Scientist: The target is the phospholipid/cholesterol/gamma-HCH transporter ATP-binding protein from Ichthyocystis, or possibly one domain of it. The site spans helices and loops, mixing hydrophobic and charged side chains.

The target sequence is: MRAFSYRAIYLSGVDFFRGQTKVLSDIGFSVGAGELVAVMGHSGCGKTTLLELVSGLLFPTKGVVEICHRNLNICTTGELFGIRRQMGILFQTGALFGDLSVFDNVAFPLRELTFLPEDAVRDLTWMKLEAVGLRSAAQLFPAELSGGMARRVALARAVALDPRVLLCDEPFSGLDPVSVRTTANLIRSVTDIFRSATMVITHNIGESIRIFDRIFLLMGGSLVFDGSSEDMFSSENEMVKNFISGKFDKSPSKSVPLSDLTLAENLRIS

The starting binder, a nanobody, is: QVQLVESGGGLVQVGGSLRLSCVVSGSIRYYLIMGWYRQAPGKRREMVADIFFFGFTIYAGSVKGRFTISRDNAKKTSYLQMNNVKPEDTGVYYCRLVYPSIYWGQGTQVTVSS

This is the structural model for those sequences.
Amino acid sequence: MRAFSYRAIYLSGVDFFRGQTKVLSDIGFSVGAGELVAVMGHSGCGKTTLLELVSGLLFPTKGVVEICHRNLNICTTGELFGIRRQMGILFQTGALFGDLSVFDNVAFPLRELTFLPEDAVRDLTWMKLEAVGLRSAAQLFPAELSGGMARRVALARAVALDPRVLLCDEPFSGLDPVSVRTTANLIRSVTDIFRSATMVITHNIGESIRIFDRIFLLMGGSLVFDGSSEDMFSSENEMVKNFISGKFDKSPSKSVPLSDLTLAENLRIS
Amino acid sequence: QVQLVESGGGLVQVGGSLRLSCVVSGSIRYYLIMGWYRQAPGKRREMVADIFFFGFTIYAGSVKGRFTISRDNAKKTSYLQMNNVKPEDTGVYYCRLVYPSIYWGQGTQVTVSS
């Protein structure tokens, strides 16, 4: 456990409604500097909504979301802008600029969001590319990259400004087990080097699991588990066991009235 | 070649103060992180404080409020000001540089006595 005094992500008592539908219920947790956590759950469980709340794109209906010790609900526009500069986001698509080289993609935040002289931009960009093992690919363009290389470039860009919060949205999607392990190890390494509070949205419970300090299991808009991977695999909680098995998607042998369906079973339908 | 030279270690009384220095040699203009780590007898090396290129600082919980990391970029030097030291602060203190390879100093002994 990497315990640091600085918590960069803090949620307490968070509810979120879309119209009359409660999407998240009583969500609370914190993520500290250098801590790497996973948020897991089936499609429709609220993972995307949680990511949007942490990134400041949505505001909670009830409760508190603090990023870098600032309550997002009461921030001025200027304060929120400053907080967002403390965030790096690795999107599922990667979203590299196809007309920019690898180097220029990673340099982009430094050039657009700082007043650094070009020699500092160049040196920092090289150092970030070296940190993800892609210095030799700096002159390539996104079309020339493998999917794994493209994710490494996107990660280097996401950490270009030394963000205190790093958010990764489904970074393992579409990867074979070896590539998942490689990507997971890189996210772990980047978190350790830059001391970010890193939150990964994923459904992958195989090759990636050992890198996480903590795992949050989100089902039906509620956190049903918060603990180590070892604790998750040894859990006596039936919802946790069913999530791990993946193969136990079958309905009970007896019918369950629609009024009694759990949110977790509703998520499995989709 | 990059070398890190620590100085300022020694014996200090409980509640006292000590200032460690780390000078970076070589042709480095920019770095990602400078920091201080320590290793107590029988324990693993642990982070004490880091200072990032953009000035953000992080402290271990056990030293927050008592220790301060700072730097002088013109002298290529980082400092660790240790105030109100405790017996559990005893250990070997290592300077660390990330560029992006990790470089370590040789370490300097700090001993807190009652």

Numbering is sequential along each chain, with no antibody scheme. How do they meet?

Colleague: All structures and binding changes here are computed, not measured. The binder's CDR1 lies against target Asp119, Met127 and Phe194, CDR2 reaches from target Leu116 to Arg164 and Arg195, and CDR3 sits by target Met127. Each mutant is compared with the reference, the best design so far.

Scientist: Is proline 100 to phenylalanine, in CDR3, predicted to give a better binder?

Colleague: Yes, predicted far better, and it becomes the reference. Proline touches target Met127, Glu130 and Ala131. Phenylalanine keeps the first two and trades Ala131 for Trp126 and Arg135, while binder Met47 gains contact with target Arg195. The larger ring probably covers surface that proline cannot reach.

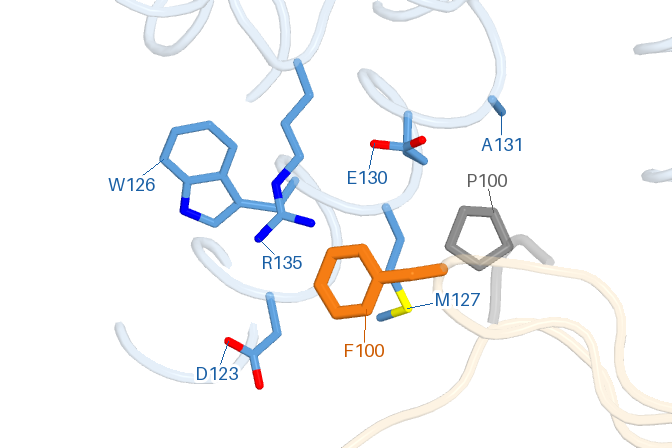
Proline 100 (gray) to phenylalanine (orange), with target Trp126, Met127, Glu130 and Arg135 in blue. Throughout, dashed lines are the polar contacts of just the one model drawn; the description keeps to bonds found in a majority of the models.

Scientist: Would phenylalanine 56 to arginine, in CDR2, compromise the binder's hold?

Colleague: Unlikely; the predicted hold stays about the same, and the reference stands. Arginine gives up the ring's contact with target Tyr6 and hydrogen-bonds to the backbone of target Phe194 and Arg195. It still lies against target Arg164, where charge repulsion may offset the gain.

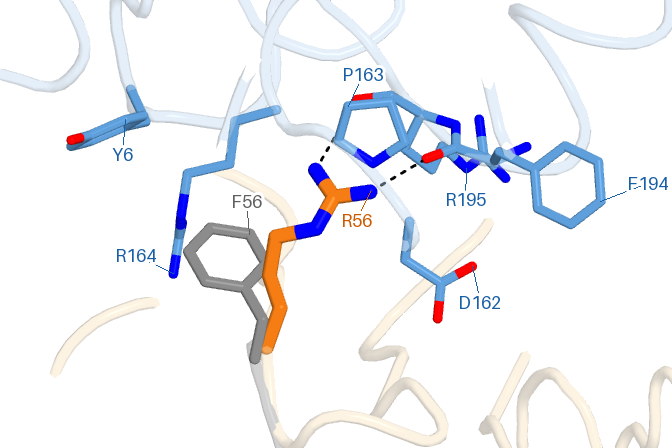
Phenylalanine 56 to arginine, with target Tyr6, Arg164, Phe194 and Arg195.

Scientist: Is tyrosine 30 to phenylalanine, with phenylalanine 53 to isoleucine, an improvement?

Colleague: No, a large predicted step backward. In CDR1, Tyr30 hydrogen-bonds to target Asp119; in CDR2, Phe53 rests on target Leu116 and Leu124. The mutant loses a hydroxyl and a ring, but has no reliable modelled placement, and the pair cannot show which loss matters.

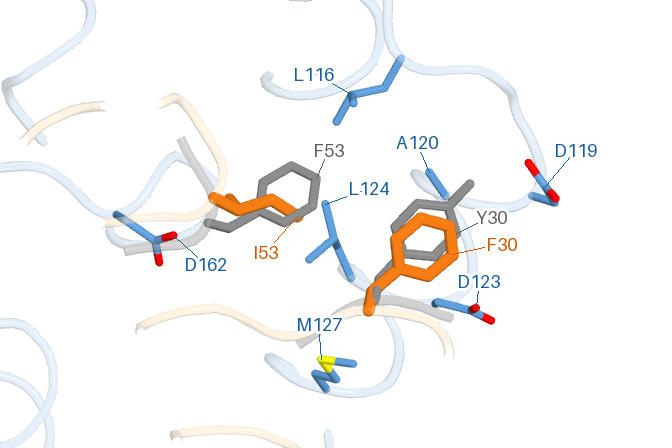
Tyrosine 30 to phenylalanine and phenylalanine 53 to isoleucine, with target Leu116, Asp119 and Leu124.

Scientist: Tell me what phenylalanine 52 to leucine does to affinity.

Colleague: It sharply lowers predicted affinity. This CDR2 ring spans target Asp162, Arg164, Phe194 and Arg195, whereas leucine reaches only Asp162. Binder Tyr59 also loses a backbone hydrogen bond to target Ser5. A broad, flat side chain seems necessary to bridge this patch.

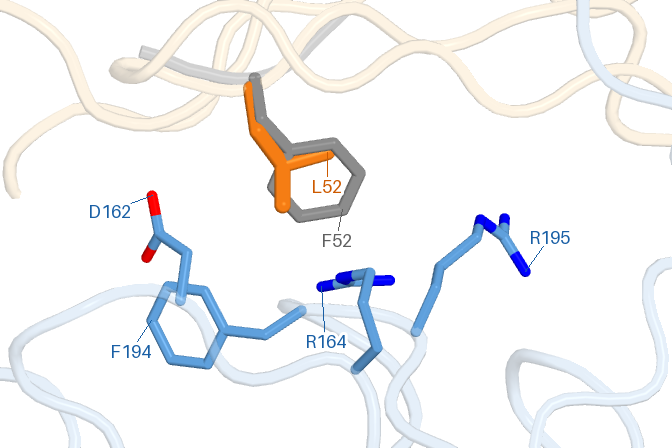
Phenylalanine 52 to leucine, with target Asp162, Arg164, Phe194 and Arg195.

Scientist: Is valine 98 to alanine, in CDR3, an upgrade?

Colleague: No, a large predicted downgrade, with no dependable bound arrangement. Valine only grazes target Ile193, so its contacts don't explain this. It may help shape the loop.

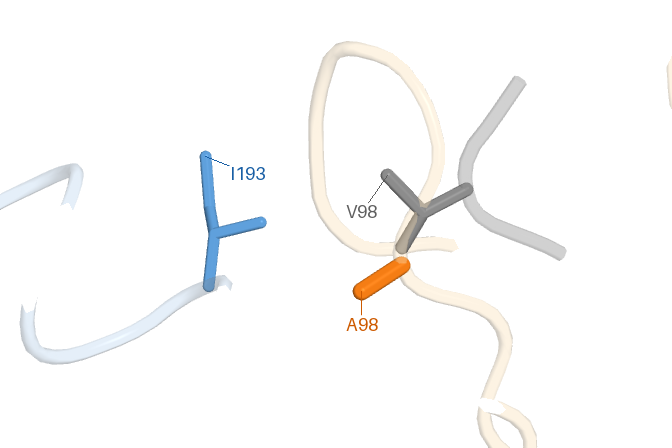
Valine 98 to alanine, with target Ile193.

Scientist: How would you sort tyrosine 99 to leucine: stronger binder, weaker binder or no change?

Colleague: Weaker binder, as modelled. Both side chains touch target Met127 from CDR3, so the contacts give no clear reason. Aromatic rings often sit well against methionine sulfur, which might favor tyrosine.

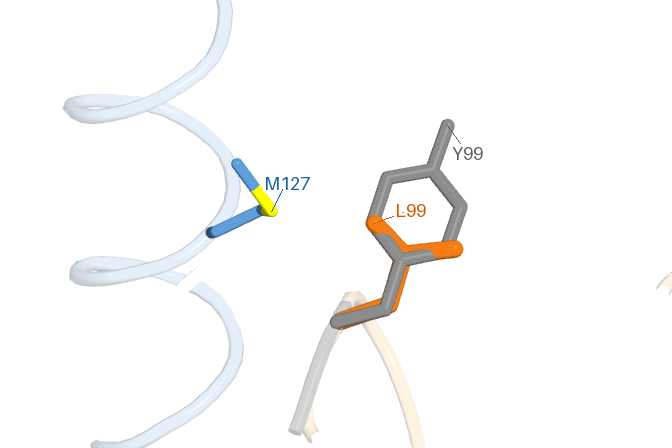
Tyrosine 99 to leucine, with target Met127.

Scientist: Is tyrosine 99 to lysine predicted to bind better than the reference?

Colleague: No, predicted worse. Lysine also reaches target Met127, but binder Arg29 loses its salt bridge to target Asp123, and binder Ile33 and Phe56 lose target Phe194 and Tyr6, respectively. Both replacements fit a preference for a ring here.

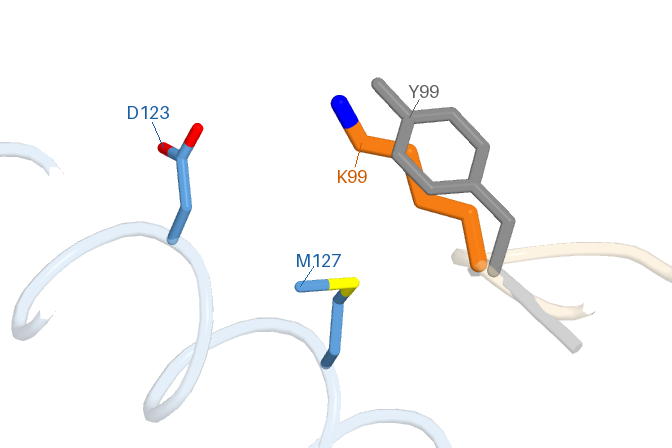
Tyrosine 99 to lysine, with target Asp123 and Met127.

Scientist: Would arginine 29 to lysine, with phenylalanine 52 to alanine, loosen the hold?

Colleague: Yes, it is expected to loosen greatly, and the mutant's placement is uncertain. Arg29 in CDR1 forms salt bridges with target Asp119 and Asp123; lysine keeps the charge but lacks the forked tip. Alanine removes the ring lying on target Phe194 and its neighbors. The earlier leucine result makes that suspect, though neither mutation is isolated.

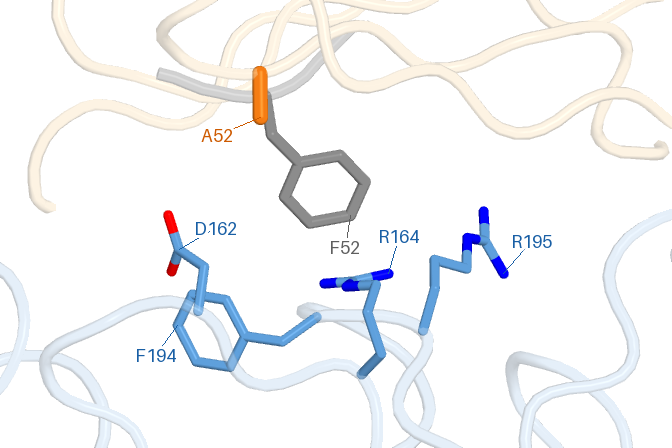
Phenylalanine 52 to alanine, laid onto the earlier design's pose, with target Asp162, Arg164, Phe194 and Arg195.

Scientist: Does tyrosine 59 to leucine, with phenylalanine 100 to isoleucine, improve on the reference?

Colleague: No, the prediction is a long step backward, without a trustworthy complex. Tyr59 in CDR2 bonds to target Ser5 through its backbone, which leucine could in principle preserve. Isoleucine lacks the ring that meets target Trp126 and Arg135, but either mutation could be responsible.

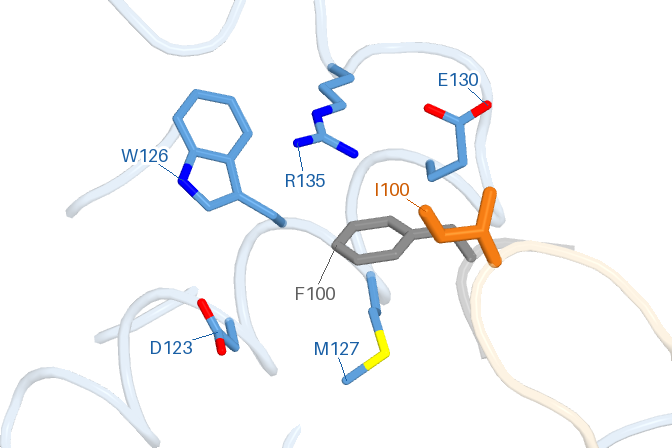
Phenylalanine 100 to isoleucine, with target Trp126, Met127, Glu130 and Arg135.

Scientist: What do tyrosine 30 to leucine and phenylalanine 56 to asparagine together do to affinity?

Colleague: They greatly lower computed affinity and leave the binding geometry unresolved. Binder Tyr30 lies along target Asp119, Ala120 and Asp123, and binder Phe56 against target Tyr6 and Arg164. Smaller side chains plausibly sacrifice packing, along with tyrosine's hydrogen bond.

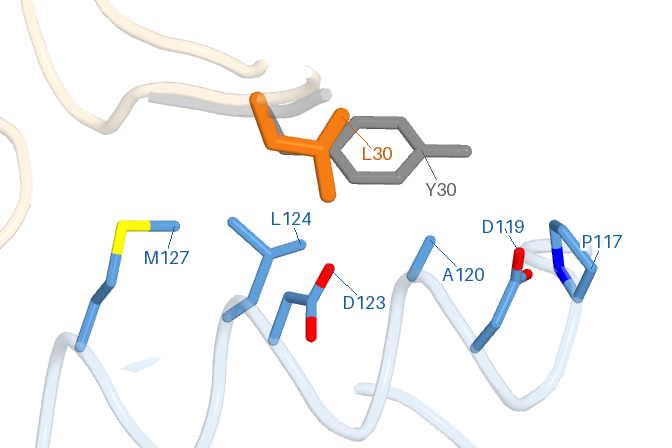
Tyrosine 30 to leucine, with target Asp119, Ala120 and Asp123.

Scientist: Is phenylalanine 53 to tyrosine, with tyrosine 59 to asparagine, an upgrade?

Colleague: No, a steep predicted downgrade, with no convincing fit. A hydroxyl may be unwelcome beside hydrophobic target Leu116 and Leu124, or asparagine may disturb the backbone that meets target Ser5. The effects can't be separated.

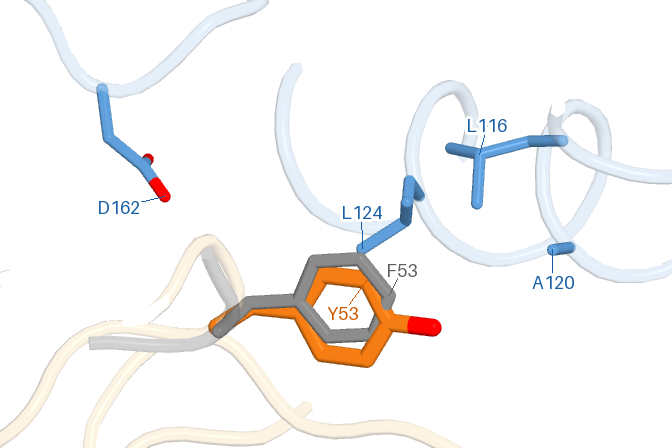
Phenylalanine 53 to tyrosine, with target Leu116, Ala120 and Leu124.

Scientist: Stronger, weaker or no change for isoleucine 58 to aspartate, in CDR2?

Colleague: Essentially no predicted change, so it isn't kept. Isoleucine touches target Phe4 and Arg195. Aspartate makes a salt bridge to that arginine, but binder Tyr37 and Asp50 lose their bonds to it. This looks like an exchange of partners, even though binder Val98 settles against target Ile193.

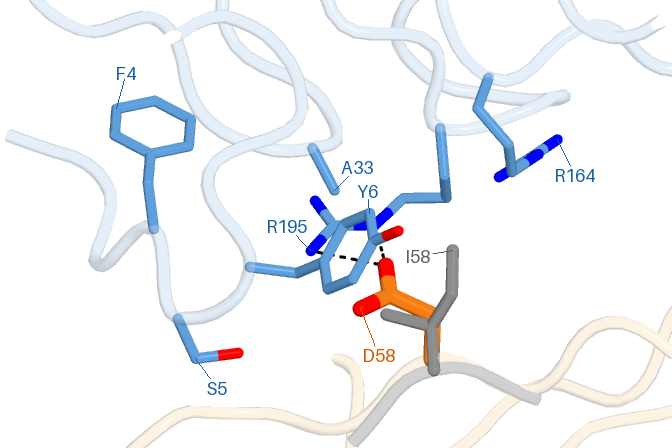
Isoleucine 58 to aspartate, with target Phe4, Arg164 and Arg195.

Scientist: Is the phenylalanine 54 to leucine mutant the better binder?

Colleague: Yes, predicted better, and it joins Phe100 in the reference. The CDR2 ring touches target Thr114, Leu116, Leu161 and Asp162; leucine keeps only Leu161. Binder Arg29, Phe52 and Phe53 also lose target Asp123, Arg195 and Leu116, respectively. These losses don't explain the gain, though leucine might fit with less strain.

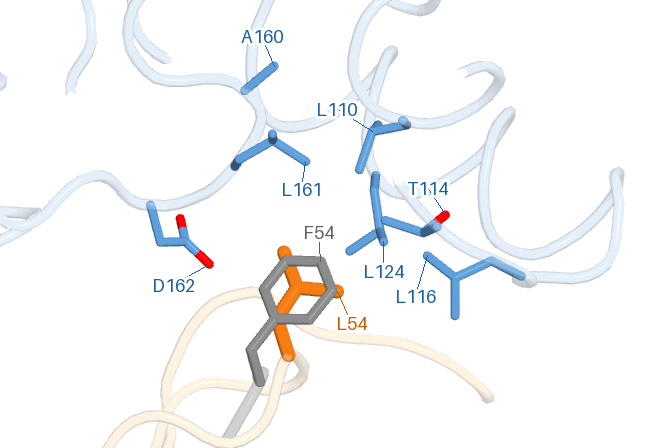
Phenylalanine 54 to leucine, with target Thr114, Leu116, Leu161 and Asp162.

Scientist: Would tyrosine 30 to phenylalanine alone compromise the hold?

Colleague: Yes, severely, in the prediction. The ring still lies on target Asp119, Ala120 and Asp123, but the hydrogen bond to Asp119 disappears. Elsewhere, binder Tyr59 gains a backbone bond to target Ser5, and binder Met47 leaves target Phe4. The missing hydroxyl is the likeliest cause.

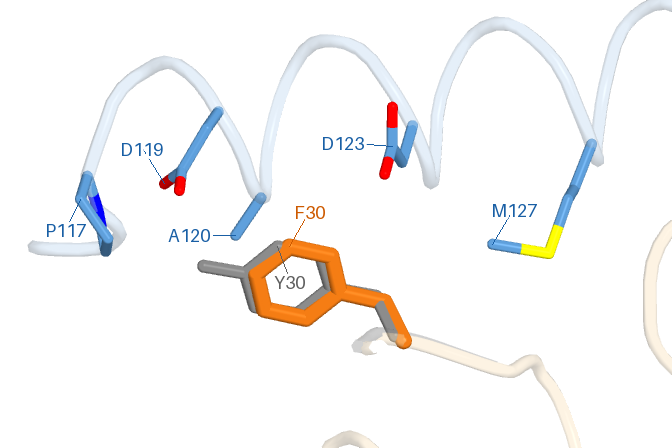
Tyrosine 30 to phenylalanine, with target Asp119, Ala120 and Asp123.

Scientist: Is threonine 57 to glutamate, in CDR2, an improvement?

Colleague: No, predicted roughly equal, so threonine stays. Neither side chain makes lasting contact with the target, which probably explains the tolerance. Binder Met47 loses target Phe4 here too, at no evident cost.

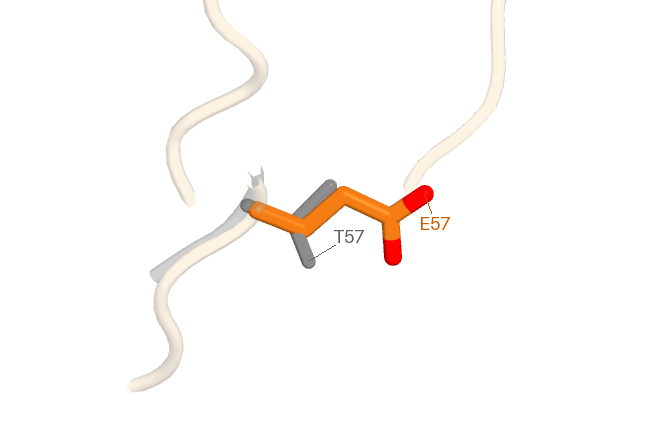
Threonine 57 to glutamate, with no target residue near enough to draw.

Scientist: Tell me what combining phenylalanine 56 to arginine with isoleucine 58 to aspartate does to affinity.

Colleague: It raises predicted affinity, and both are kept. The old side chains rest on target Arg164 and Arg195, respectively. Binder Arg56 now hydrogen-bonds to the backbone of target Asp162, Pro163, Phe194 and Arg195, while binder Asp58 forms a salt bridge with target Arg164, plausibly easing its repulsion of Arg56. Binder Thr57 adds a backbone bond to that same target arginine, although binder Arg29 nears positive target Arg122 and binder Met47 leaves target Phe4. Each mutation alone is about neutral, suggesting cooperation, but those comparisons lack binder Leu54, which may contribute.

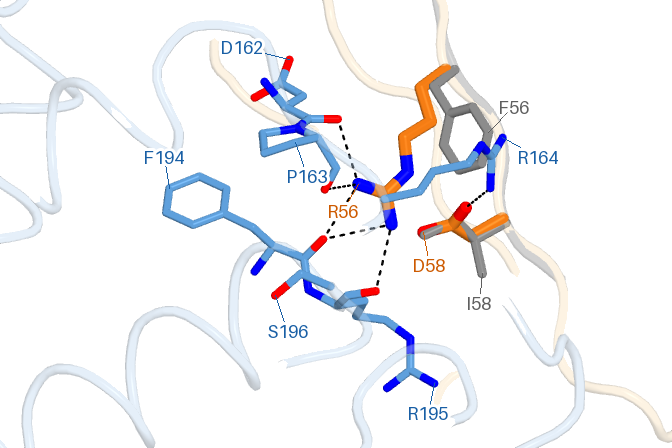
Phenylalanine 56 to arginine and isoleucine 58 to aspartate, with target Asp162, Pro163, Arg164, Phe194 and Arg195.

Scientist: Which design is best overall?

Colleague: The one carrying Leu54, Arg56, Asp58 and Phe100. It is predicted to bind far better than the start, with a confidently modelled interface.

Its sequence is: QVQLVESGGGLVQVGGSLRLSCVVSGSIRYYLIMGWYRQAPGKRREMVADIFFLGRTDYAGSVKGRFTISRDNAKKTSYLQMNNVKPEDTGVYYCRLVYFSIYWGQGTQVTVSS

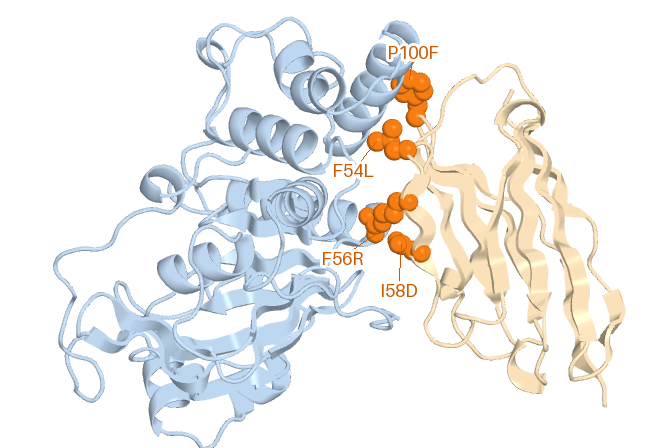
The final complex, target pale blue and binder pale orange, with the changed side chains as orange spheres.

Scientist: What does this target want from a binder?

Colleague: The predictions favor aromatic anchors: binder Phe100 against target Trp126 and Met127, binder Tyr99 on that same methionine, and binder Phe52 across target Asp162 and Phe194. At target Asp119 they favor binder Tyr30 with its hydroxyl, alongside the salt-bridging Arg29. In CDR2 they prefer leucine at 54 beside target Leu161, and Arg56 bonding to the target backbone while Asp58 pairs with target Arg164.

They disfavor removing the hydroxyl at binder position 30, replacing the rings at 52 or 99 with aliphatic chains, and shrinking Val98 to alanine. Binder Arg29, Phe53 and Tyr59 are safest retained, though they change only in double mutants. A new salt bridge seems to offer little when it merely displaces an existing one.